# An antibody Fv against an oomycete 10 kDa chaperonin

The surface we are looking at belongs to a 10 kDa chaperonin from Oomycota. Our antibody Fv covers a patch of short strands and loops, together with the chaperonin's amino-terminal tail. All structures and binding changes here are computed by a model, and none is measured.

Target sequence: MSSLRKLVPFGNRVLVKRFEAVAKTASGIYLPDAESKQQNEGEVVAVGPGARAPDGTLIPAQSAVGDKVLLPEYGGSSVKLGDKELFLFRDEDILGKLE

Starting design: VH: QVQLPESGPRLVKPSETLSLTCSVSGESISSSDSIWTWIRQHPGKGLEWIGNIFYSGRAHYSPSLKTRLTISIDTSKNQFYLRLNSATAADTAVYYCARGYNLALLEPRPGDLEVVWGQGTTVTVSS VL: DIVMTQSPLSLPVTPGEPASISCRSSQSLLDSDGDNLLDWYLQKPGQSPQLLIYLASNRASGVPDRFSGSGSGTYFTLKISRVEAEDVGVYYCMQNLERTKTFGQGTKVEIK

The predicted pose of the binder on its target:
């Protein structure tokens, strides 16, 4: 059985893997999650086909697979693919891409 | 069945651009779960990751090569490319292209994960 | 960049006996999902590298049961339970946690 699972977002949705901001000490001790929310960044994993304009024209998402993006502090729908936690955002809710 | 032959000039003069093509067969390069990768191996030494590209055109580069390096993709030709400007003798190596996997999509279990490498092409940078 | 250090760099082996290779990273390879982002590759003489183990402990397609990976955080081990003549070559660990991937120096396994 394949070790890969895919979610194909619909519309203008963008699937993002959030970067873990929790600092892990050299000894491997985790810090509490509440302290890890100082920077909301992630990498785009999948992108939907885009939104339809009223005239039927397809408007692609501004995000692309591989982009590093800045995310809103709150929002996004949590999605589990096996043991992986990913987040589904609307393209317009992503704050920007980082170079 | 997936194959990734590398092609390009075997001899490059110093200061010129090292250019390679990886031709993907047996699979569409537009796969969202694959990461198209360049790796090199200097004579008698280990492996060095150069960079990768997603089908979207977004590339990631080794910091040591970033200022000279461009990786690009042409999905209509099912190919991706390596350009390394201002070549020096230190760039002499066997260059591999490879199909990697997107870790965000990967479940950790016994399975049929397959990473495919090309056969490698030797590039010599010499006068 | 994450530095990967392998030990030993040269490993002469007797067929039928076990072998063990270690790999240490300069920082933890454990991600937020609890996965250790470490892969093992084998490059047989005259061949391209091939994936043996992904995510520290999962065997890749077609890899025999005698290969096993273990470890977590900063220290990882590849074990061959009974070395066969076809297992000779150079073994590399690679971290896949950061965008910039880095390999260990390699461990040359050869029949003594």
């Amino acid at each position: 059985m394949s070790s890969l699972r895919k979610l194909v977002p619909f519309g203008n949705r963008v699937l993002v893997k959030r970067f873990e901001a929790v600092a892990k000490t050299a000894s491997g001790i985790y810090l509490p999650d509440a302290e890890s929310k100082q920077q909301n960044e992630g990498e785009v994993v999948a992108v939907g086909p885009g939104a339809r304009a009223p005239d039927g024209t397809l408007i692609p998402a501004q995000s692309a697979v591989g982009d590093k993006v800045l995310l809103p502090e709150y929002g996004g729908s949590s999605v589990k693919l096996g043991d992986k936690e990913l987040f589904l955002f609307r393209d317009e809710d992503i704050l920007g891409k980082l170079e | 069945q997936v194959q990734l032959p590398e092609s390009g000039p075997r001899l490059v003069k110093p200061s010129e651009t090292l250019s390679l093509t990886c031709s993907v067969s047996g699979e569409s390069i537009s796969s969202s779960d694959s990461i198209w990768t360049w790796i090199r191996q200097h004579p008698g030494k280990g492996l060095e990751w150069i960079g990768n590209i997603f089908y979207s055109g977004r590339a990631h580069y080794s910091p040591s090569l970033k200022t000279r390096l461009t990786i690009s993709i042409d999905t209509s030709k099912n190919q991706f490319y390596l350009r390394l400007n201002s070549a020096t003798a230190a760039d002499t190596a066997v260059y591999y292209c490879a199909r990697g996997y997107n870790l965000a999509l990967l479940e950790p279990r016994p399975g049929d994960l397959e990473v495919v490498w090309g056969q490698g092409t030797t590039v010599t940078v010499s006068s | 960049d994450i530095v990967m250090t392998q030990s030993p760099l040269s490993l002469p082996v007797t067929p039928g006996e076990p072998a063990s290779i270690s790999c240490r990273s300069s920082q933890s390879l454990l991600d937020s999902d609890g996965d250790n982002l470490l892969d093992w590759y084998l490059q047989k003489p005259g061949q391209s590298p091939q994936l043996l183990i992904y995510l520290a402990s999962n065997r890749a397609s077609g890899v025999p049961d005698r290969f096993s990976g273990s470890g977590s955080g900063t220290y990882f081990t590849l074990k061959i339970s009974r070395v066969e003549a076809e297992d000779v070559g150079v073994y590399y660990c690679m971290q896949n946690l950061e965008r910039t991937k880095t390999f260990g120096q390699g461990t040359k396994v050869e029949i003594k």

Numbering runs sequentially along each chain. Residues marked heavy or light are the antibody's, and all others are the target's. Each step is compared with the reference, the best design so far.

## The heavy loops and the strand surface

We begin with heavy phenylalanine 54 to aspartate, leucine 103 to isoleucine and leucine 105 to proline, plus light serine 28 to threonine. As far as binding goes, the set is predicted to be detrimental. The model cannot place this variant reliably. Heavy Phe54 lies against Val65 and Gly66, where a charge may fit poorly, and proline could distort the loop over Val45, but neither is tested alone.

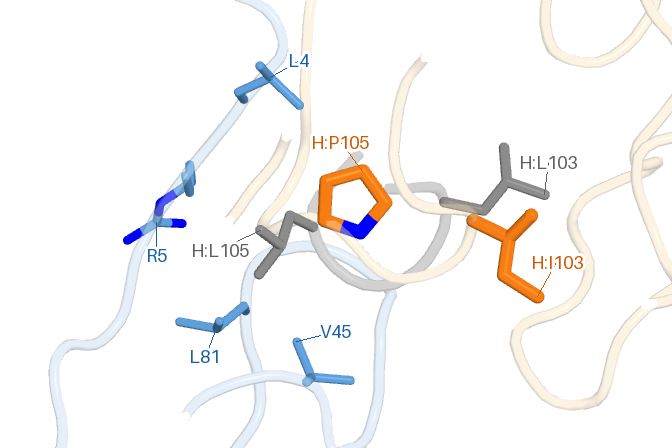
Heavy leucine 105 to proline and leucine 103 to isoleucine, overlaid on the earlier pose near Leu4, Arg5, Val45 and Leu81, with old side chains gray, new ones orange and target residues blue. Dashes in these pictures mark polar contacts in a single prediction; the text counts only contacts that most of the models share.

Next come heavy aspartate 33 to isoleucine, leucine 106 to glutamate and arginine 109 to serine, with light aspartate 33 to arginine: a probable impairment. Again, no dependable pose emerges. The two aspartates pair with Lys6 and Lys17, and heavy Leu106 covers Leu4, so the set plausibly spoils both charge matching and nonpolar contact.

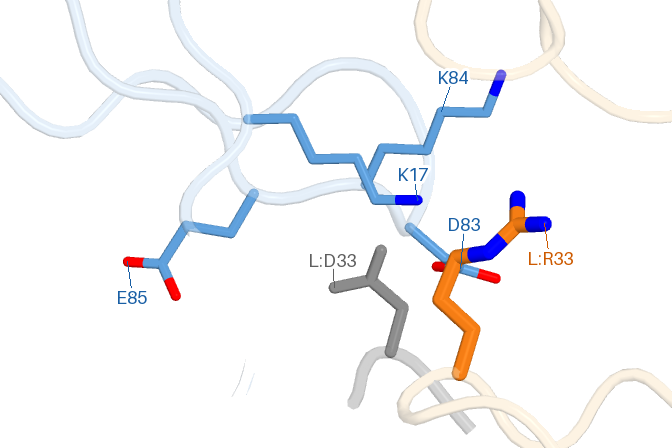
Light aspartate 33 to arginine, with Lys17, Asp83, Lys84 and Glu85.

Should we change heavy arginine 58 to serine, recognition is expected to improve greatly. Arginine forms salt bridges with Asp67 and Glu99. Serine gives those up and hydrogen-bonds to Asp67 and the backbone of Gly66 and Asp67. A short polar group seems to suit this strand edge better than a long, flexible charged one. This becomes the reference.

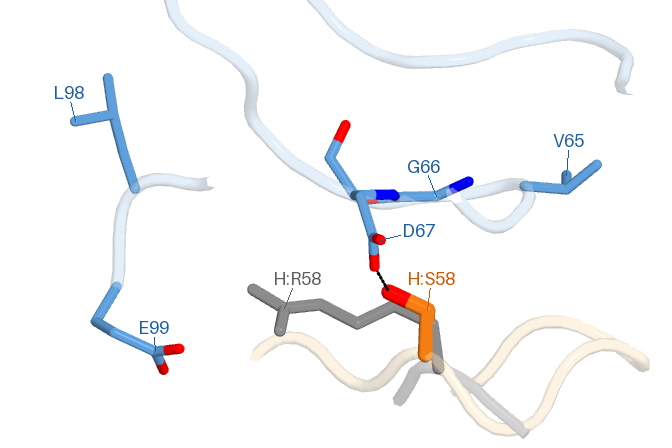
Heavy arginine 58 to serine, with Val65, Gly66, Asp67 and Glu99.

Carrying heavy leucine 103 to valine and light arginine 99 to serine, the modelled complex appears about as stable as the reference. The serine loses arginine's bonds to Glu43 and Gly66, while the valine's backbone bonds to Lys84. New contacts, including light Asp31 with Lys17, may compensate. We keep neither substitution.

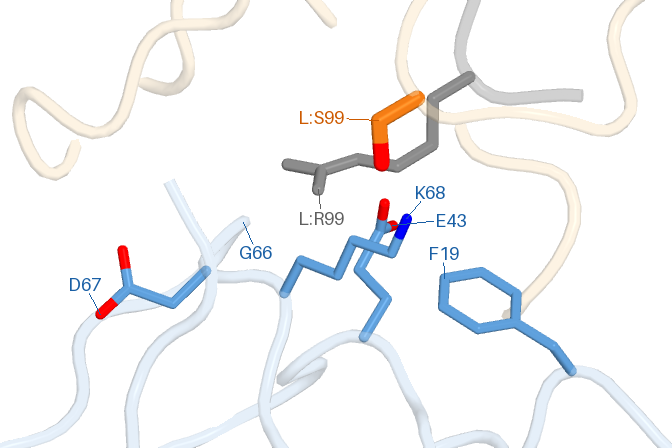
Light arginine 99 to serine, with Phe19, Glu43, Gly66 and Lys68.

With heavy glutamate 107 to aspartate, the predicted interaction is essentially undisturbed. A backbone hydrogen bond to Ser3 goes, and the shorter acid still sits near the like charge of Asp83. The reference stands.

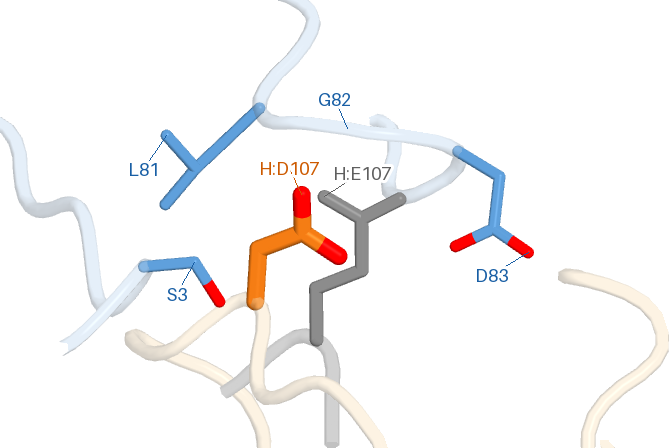
Heavy glutamate 107 to aspartate, with Ser3, Leu81, Gly82 and Asp83.

Now take heavy leucine 105 to isoleucine, proline 108 to glycine and aspartate 112 to threonine, with light aspartate 33 to glutamate. For binding, the combination is predicted to be detrimental. The pose shifts, and heavy residue 112 lets go of Met1. The glutamate bridges Lys17 and Lys84 but approaches Glu20. That repulsion, or a loop loosened by glycine, could be responsible.

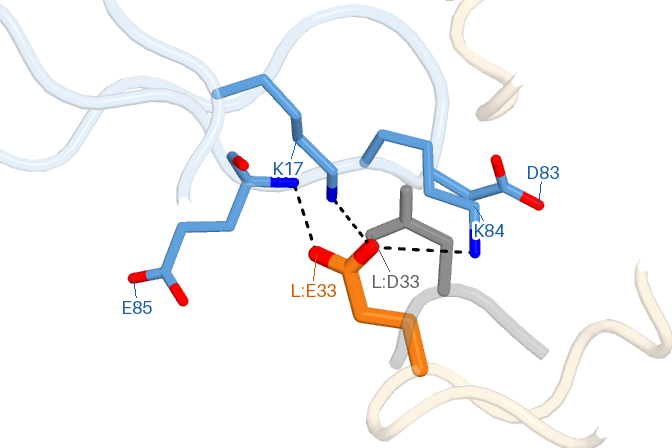
Light aspartate 33 to glutamate, with Lys17, Asp83, Lys84 and Glu85.

Heavy leucine 105 to isoleucine with heavy glutamate 107 to aspartate: a probable improvement. Isoleucine keeps the contact with Val45 and also reaches Lys17. Since the aspartate alone is neutral, the isoleucine likely supplies the gain in this pairing. Both enter the reference.

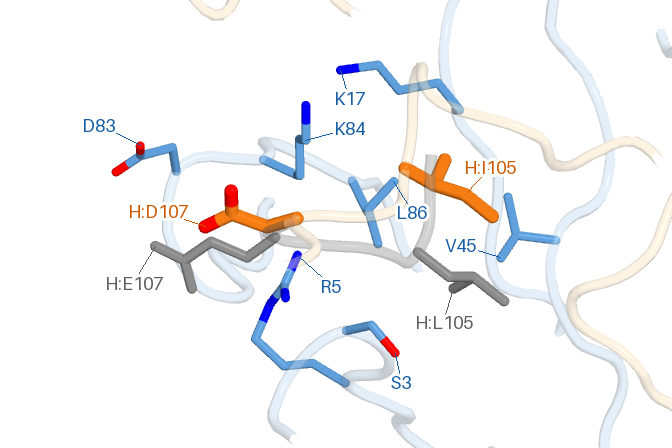
Heavy glutamate 107 to aspartate and leucine 105 to isoleucine, with Ser3, Lys17, Val45 and Asp83.

## The light loops and the target's tail

Should light arginine 99 become tyrosine, recognition is expected to deteriorate. A salt bridge with Glu43 becomes a hydrogen bond, the pose moves, and heavy Phe54, Tyr55 and Ser56 lose contacts with Val65 and Gly66. Serine was tolerated here in an earlier pair, so the rigid ring may matter more than the missing charge.

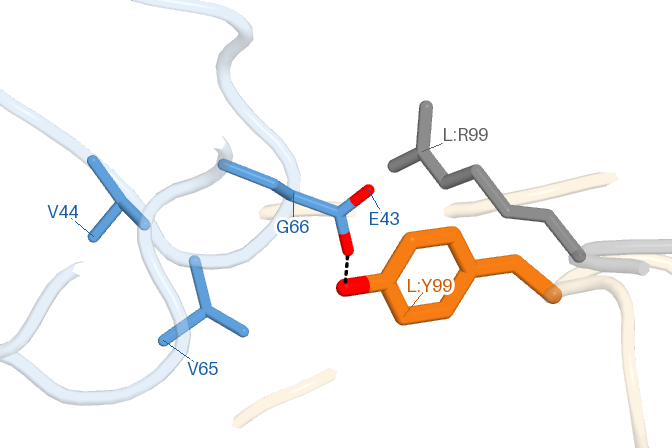
Light arginine 99 to tyrosine, with the old binder overlaid on the new pose near Glu43, Val65 and Gly66.

Carrying heavy aspartate 112 to glutamate and light aspartate 33 to asparagine, the modelled complex appears less stable than the reference. The glutamate trades Met1 for a hydrogen bond to Ser3, and the asparagine gives up the salt bridge with Lys17. We cannot divide the cost between them.

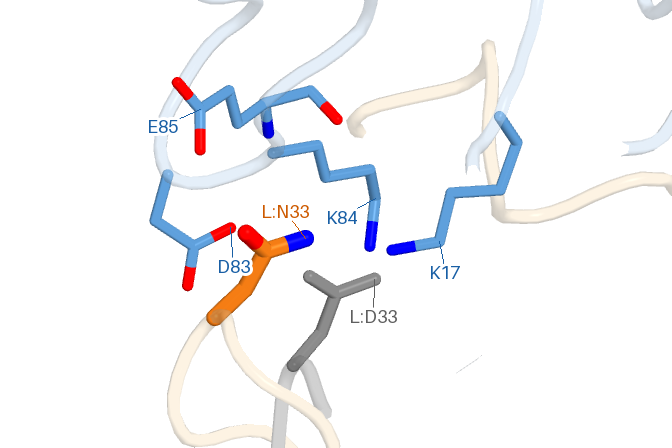
Light aspartate 33 to asparagine, with Lys17, Asp83, Lys84 and Glu85.

With heavy isoleucine 105 to alanine, aspartate 112 to glutamate and leucine 113 to isoleucine, plus light leucine 37 to tyrosine, the predicted interaction is reinforced. Alanine still touches Val45. Heavy Glu112, Ile113 and Tyr101 gather around Leu4, and light Tyr37 hydrogen-bonds to Lys84. Heavy Asp107 leaves Asp83 and bonds to Arg5. The tail seems better held, though the credit is shared, and all four substitutions go forward.

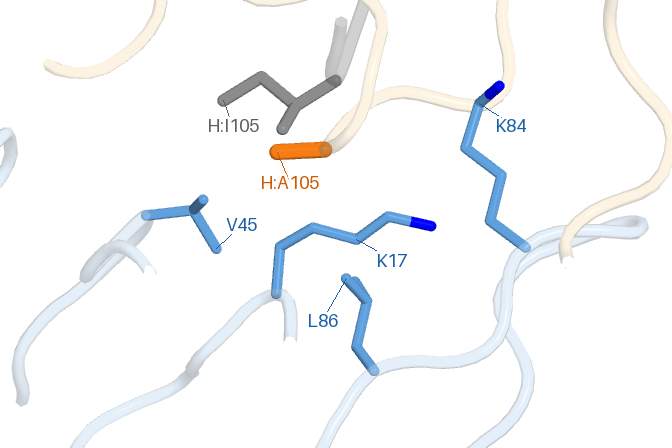
Heavy isoleucine 105 to alanine, with Lys17, Val45, Lys84 and Leu86.

As far as binding goes, light serine 32 to threonine with light aspartate 33 to asparagine is predicted to be neutral. Threonine keeps the backbone bond to Glu20. Asparagine loses salt bridges with Lys17 and Lys84 but bonds to the Glu85 backbone, perhaps an even trade. The reference stays.

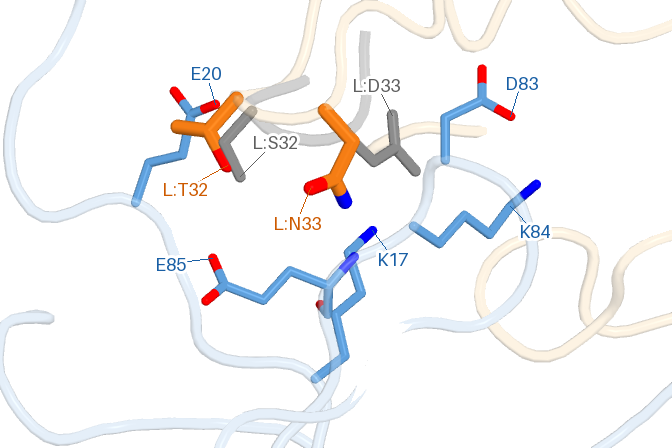
Light aspartate 33 to asparagine and serine 32 to threonine, with Lys17, Glu20, Lys84 and Glu85.

Heavy aspartate 33 to glutamate with heavy serine 56 to tryptophan: a probable impairment, and a large one. The aspartate pairs with Lys6 and the serine bonds to the Val65 backbone, whereas the variant has no trustworthy pose. Tryptophan's bulk is the natural suspect, though it is not isolated.

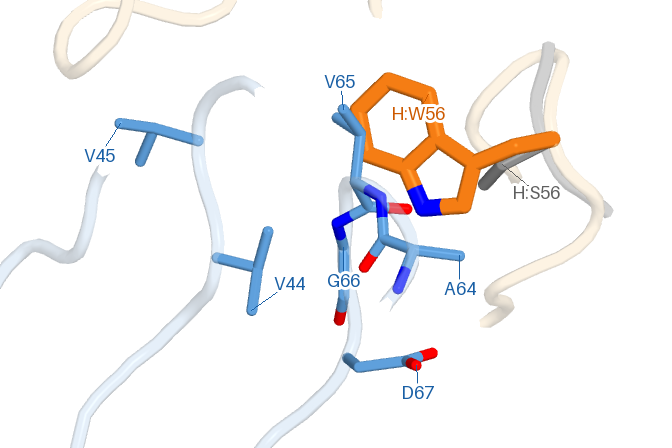
Heavy serine 56 to tryptophan, overlaid on the earlier pose near Ala64, Val65, Gly66 and Asp67.

Should light aspartate 33 alone become asparagine, recognition is expected to continue much as before. Both salt bridges go, while hydrogen bonds form to the Glu85 backbone and between heavy Leu106 and Lys84. In this reference, which we retain, the charge appears dispensable.

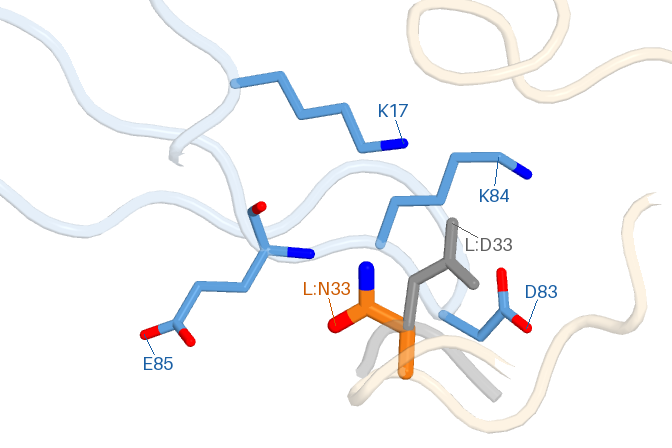
Light aspartate 33 to asparagine, with Lys17, Asp83, Lys84 and Glu85.

Carrying light serine 28 to glutamate and serine 32 to glutamine, the modelled complex appears as stable as the reference. The glutamate rests against Lys24, and position 32 swaps its bond to Glu20 for one to the Arg18 backbone. This rim seems permissive, and we adopt neither.

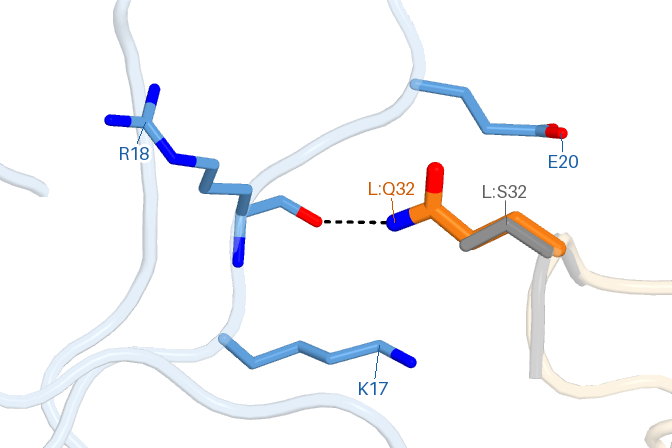
Light serine 32 to glutamine, with Lys17, Arg18 and Glu20.

## Around Lys84 and Gly66

With heavy histidine 60 to asparagine, leucine 106 to glutamate and aspartate 107 to methionine, plus light tyrosine 37 to glutamine, the predicted interaction is severely undermined. Hydrogen bonds to Gly66 and Lys84 disappear, as does the salt bridge with Arg5. The glutamate only grazes Leu4, and the pose shifts. Any of these losses could contribute.

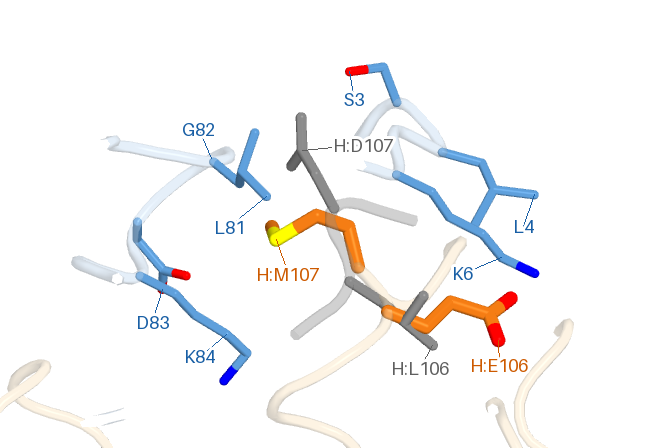
Heavy aspartate 107 to methionine and leucine 106 to glutamate, with Leu4, Lys6, Leu81 and Lys84.

For binding, heavy serine 58 to methionine with light glutamine 27 to aspartate is predicted to be strongly detrimental. Methionine touches Gly66 and Asp67 without serine's hydrogen bonds. Light Gln27 hardly meets the target, so position 58 is the likelier cause, consistent with arginine's poorer showing there.

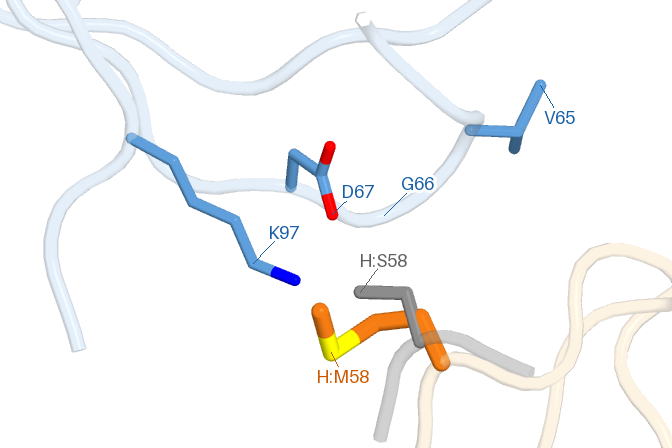
Heavy serine 58 to methionine, with Val65, Gly66, Asp67 and Lys97.

Heavy leucine 103 to tyrosine with light tyrosine 37 to isoleucine: probably a major impairment. Both positions lose their hydrogen bonds to Lys84. Isoleucine has no hydroxyl to offer, and the new ring may displace the heavy loop's backbone.

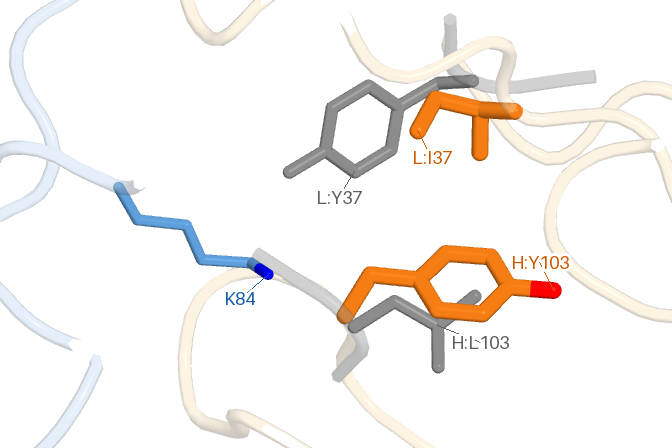
Heavy leucine 103 to tyrosine and light tyrosine 37 to isoleucine, with Lys84.

Should heavy aspartate 107 become phenylalanine and light tyrosine 37 become arginine, recognition is expected to deteriorate sharply. Phenylalanine keeps the backbone bond to Arg5 but forfeits the salt bridge. The arginine replaces a hydrogen bond to Lys84 with a neighbouring positive charge, which presumably repels it.

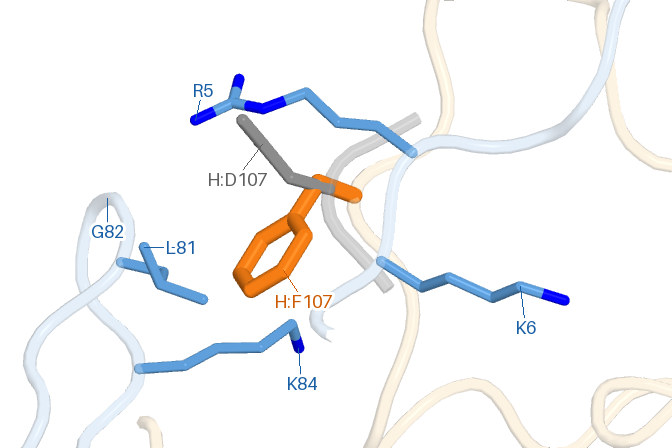
Heavy aspartate 107 to phenylalanine, with Arg5, Lys6, Leu81 and Lys84.

## What the target asks for

The best design carries heavy Ser58, Ala105, Asp107, Glu112 and Ile113, with light Tyr37. It is predicted to bind far better than the start, with a confidently modelled interface.

Final design: VH: QVQLPESGPRLVKPSETLSLTCSVSGESISSSDSIWTWIRQHPGKGLEWIGNIFYSGSAHYSPSLKTRLTISIDTSKNQFYLRLNSATAADTAVYYCARGYNLAALDPRPGEIEVVWGQGTTVTVSS VL: DIVMTQSPLSLPVTPGEPASISCRSSQSLLDSDGDNYLDWYLQKPGQSPQLLIYLASNRASGVPDRFSGSGSGTYFTLKISRVEAEDVGVYYCMQNLERTKTFGQGTKVEIK

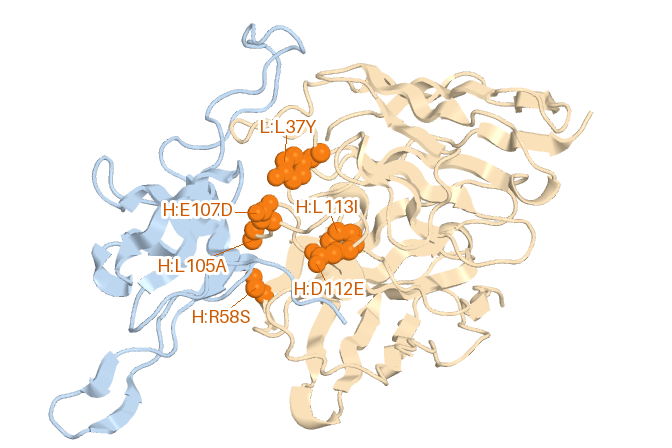
The whole final complex, with the target pale blue, the binder pale orange and side chains that differ from the start as orange spheres.

The predictions most clearly favor a small hydrogen-bonding side chain at heavy 58, facing Gly66 and Asp67. Heavy Phe54, Tyr55, Ser56 and His60 complete that patch, with light Arg99 reaching Glu43.

They also favor nonpolar cover for Leu4 from heavy 101, 106 and 113, and alanine or isoleucine at heavy 105 over Val45. The basic residues are best met by acids, heavy Asp33 for Lys6 and heavy Asp107 for Arg5, and by hydrogen bonds to Lys84 from light Tyr37 and the backbone of heavy 103. These preferences come largely from combined substitutions, so they are less certain.

Light 28 and 32 tolerate the polar replacements tried, and light 33 can accept asparagine. What the predictions suggest avoiding is bulk at heavy 56 and 58, a ring at light 99, an acid at heavy 106, and positive charge facing Lys17 or Lys84.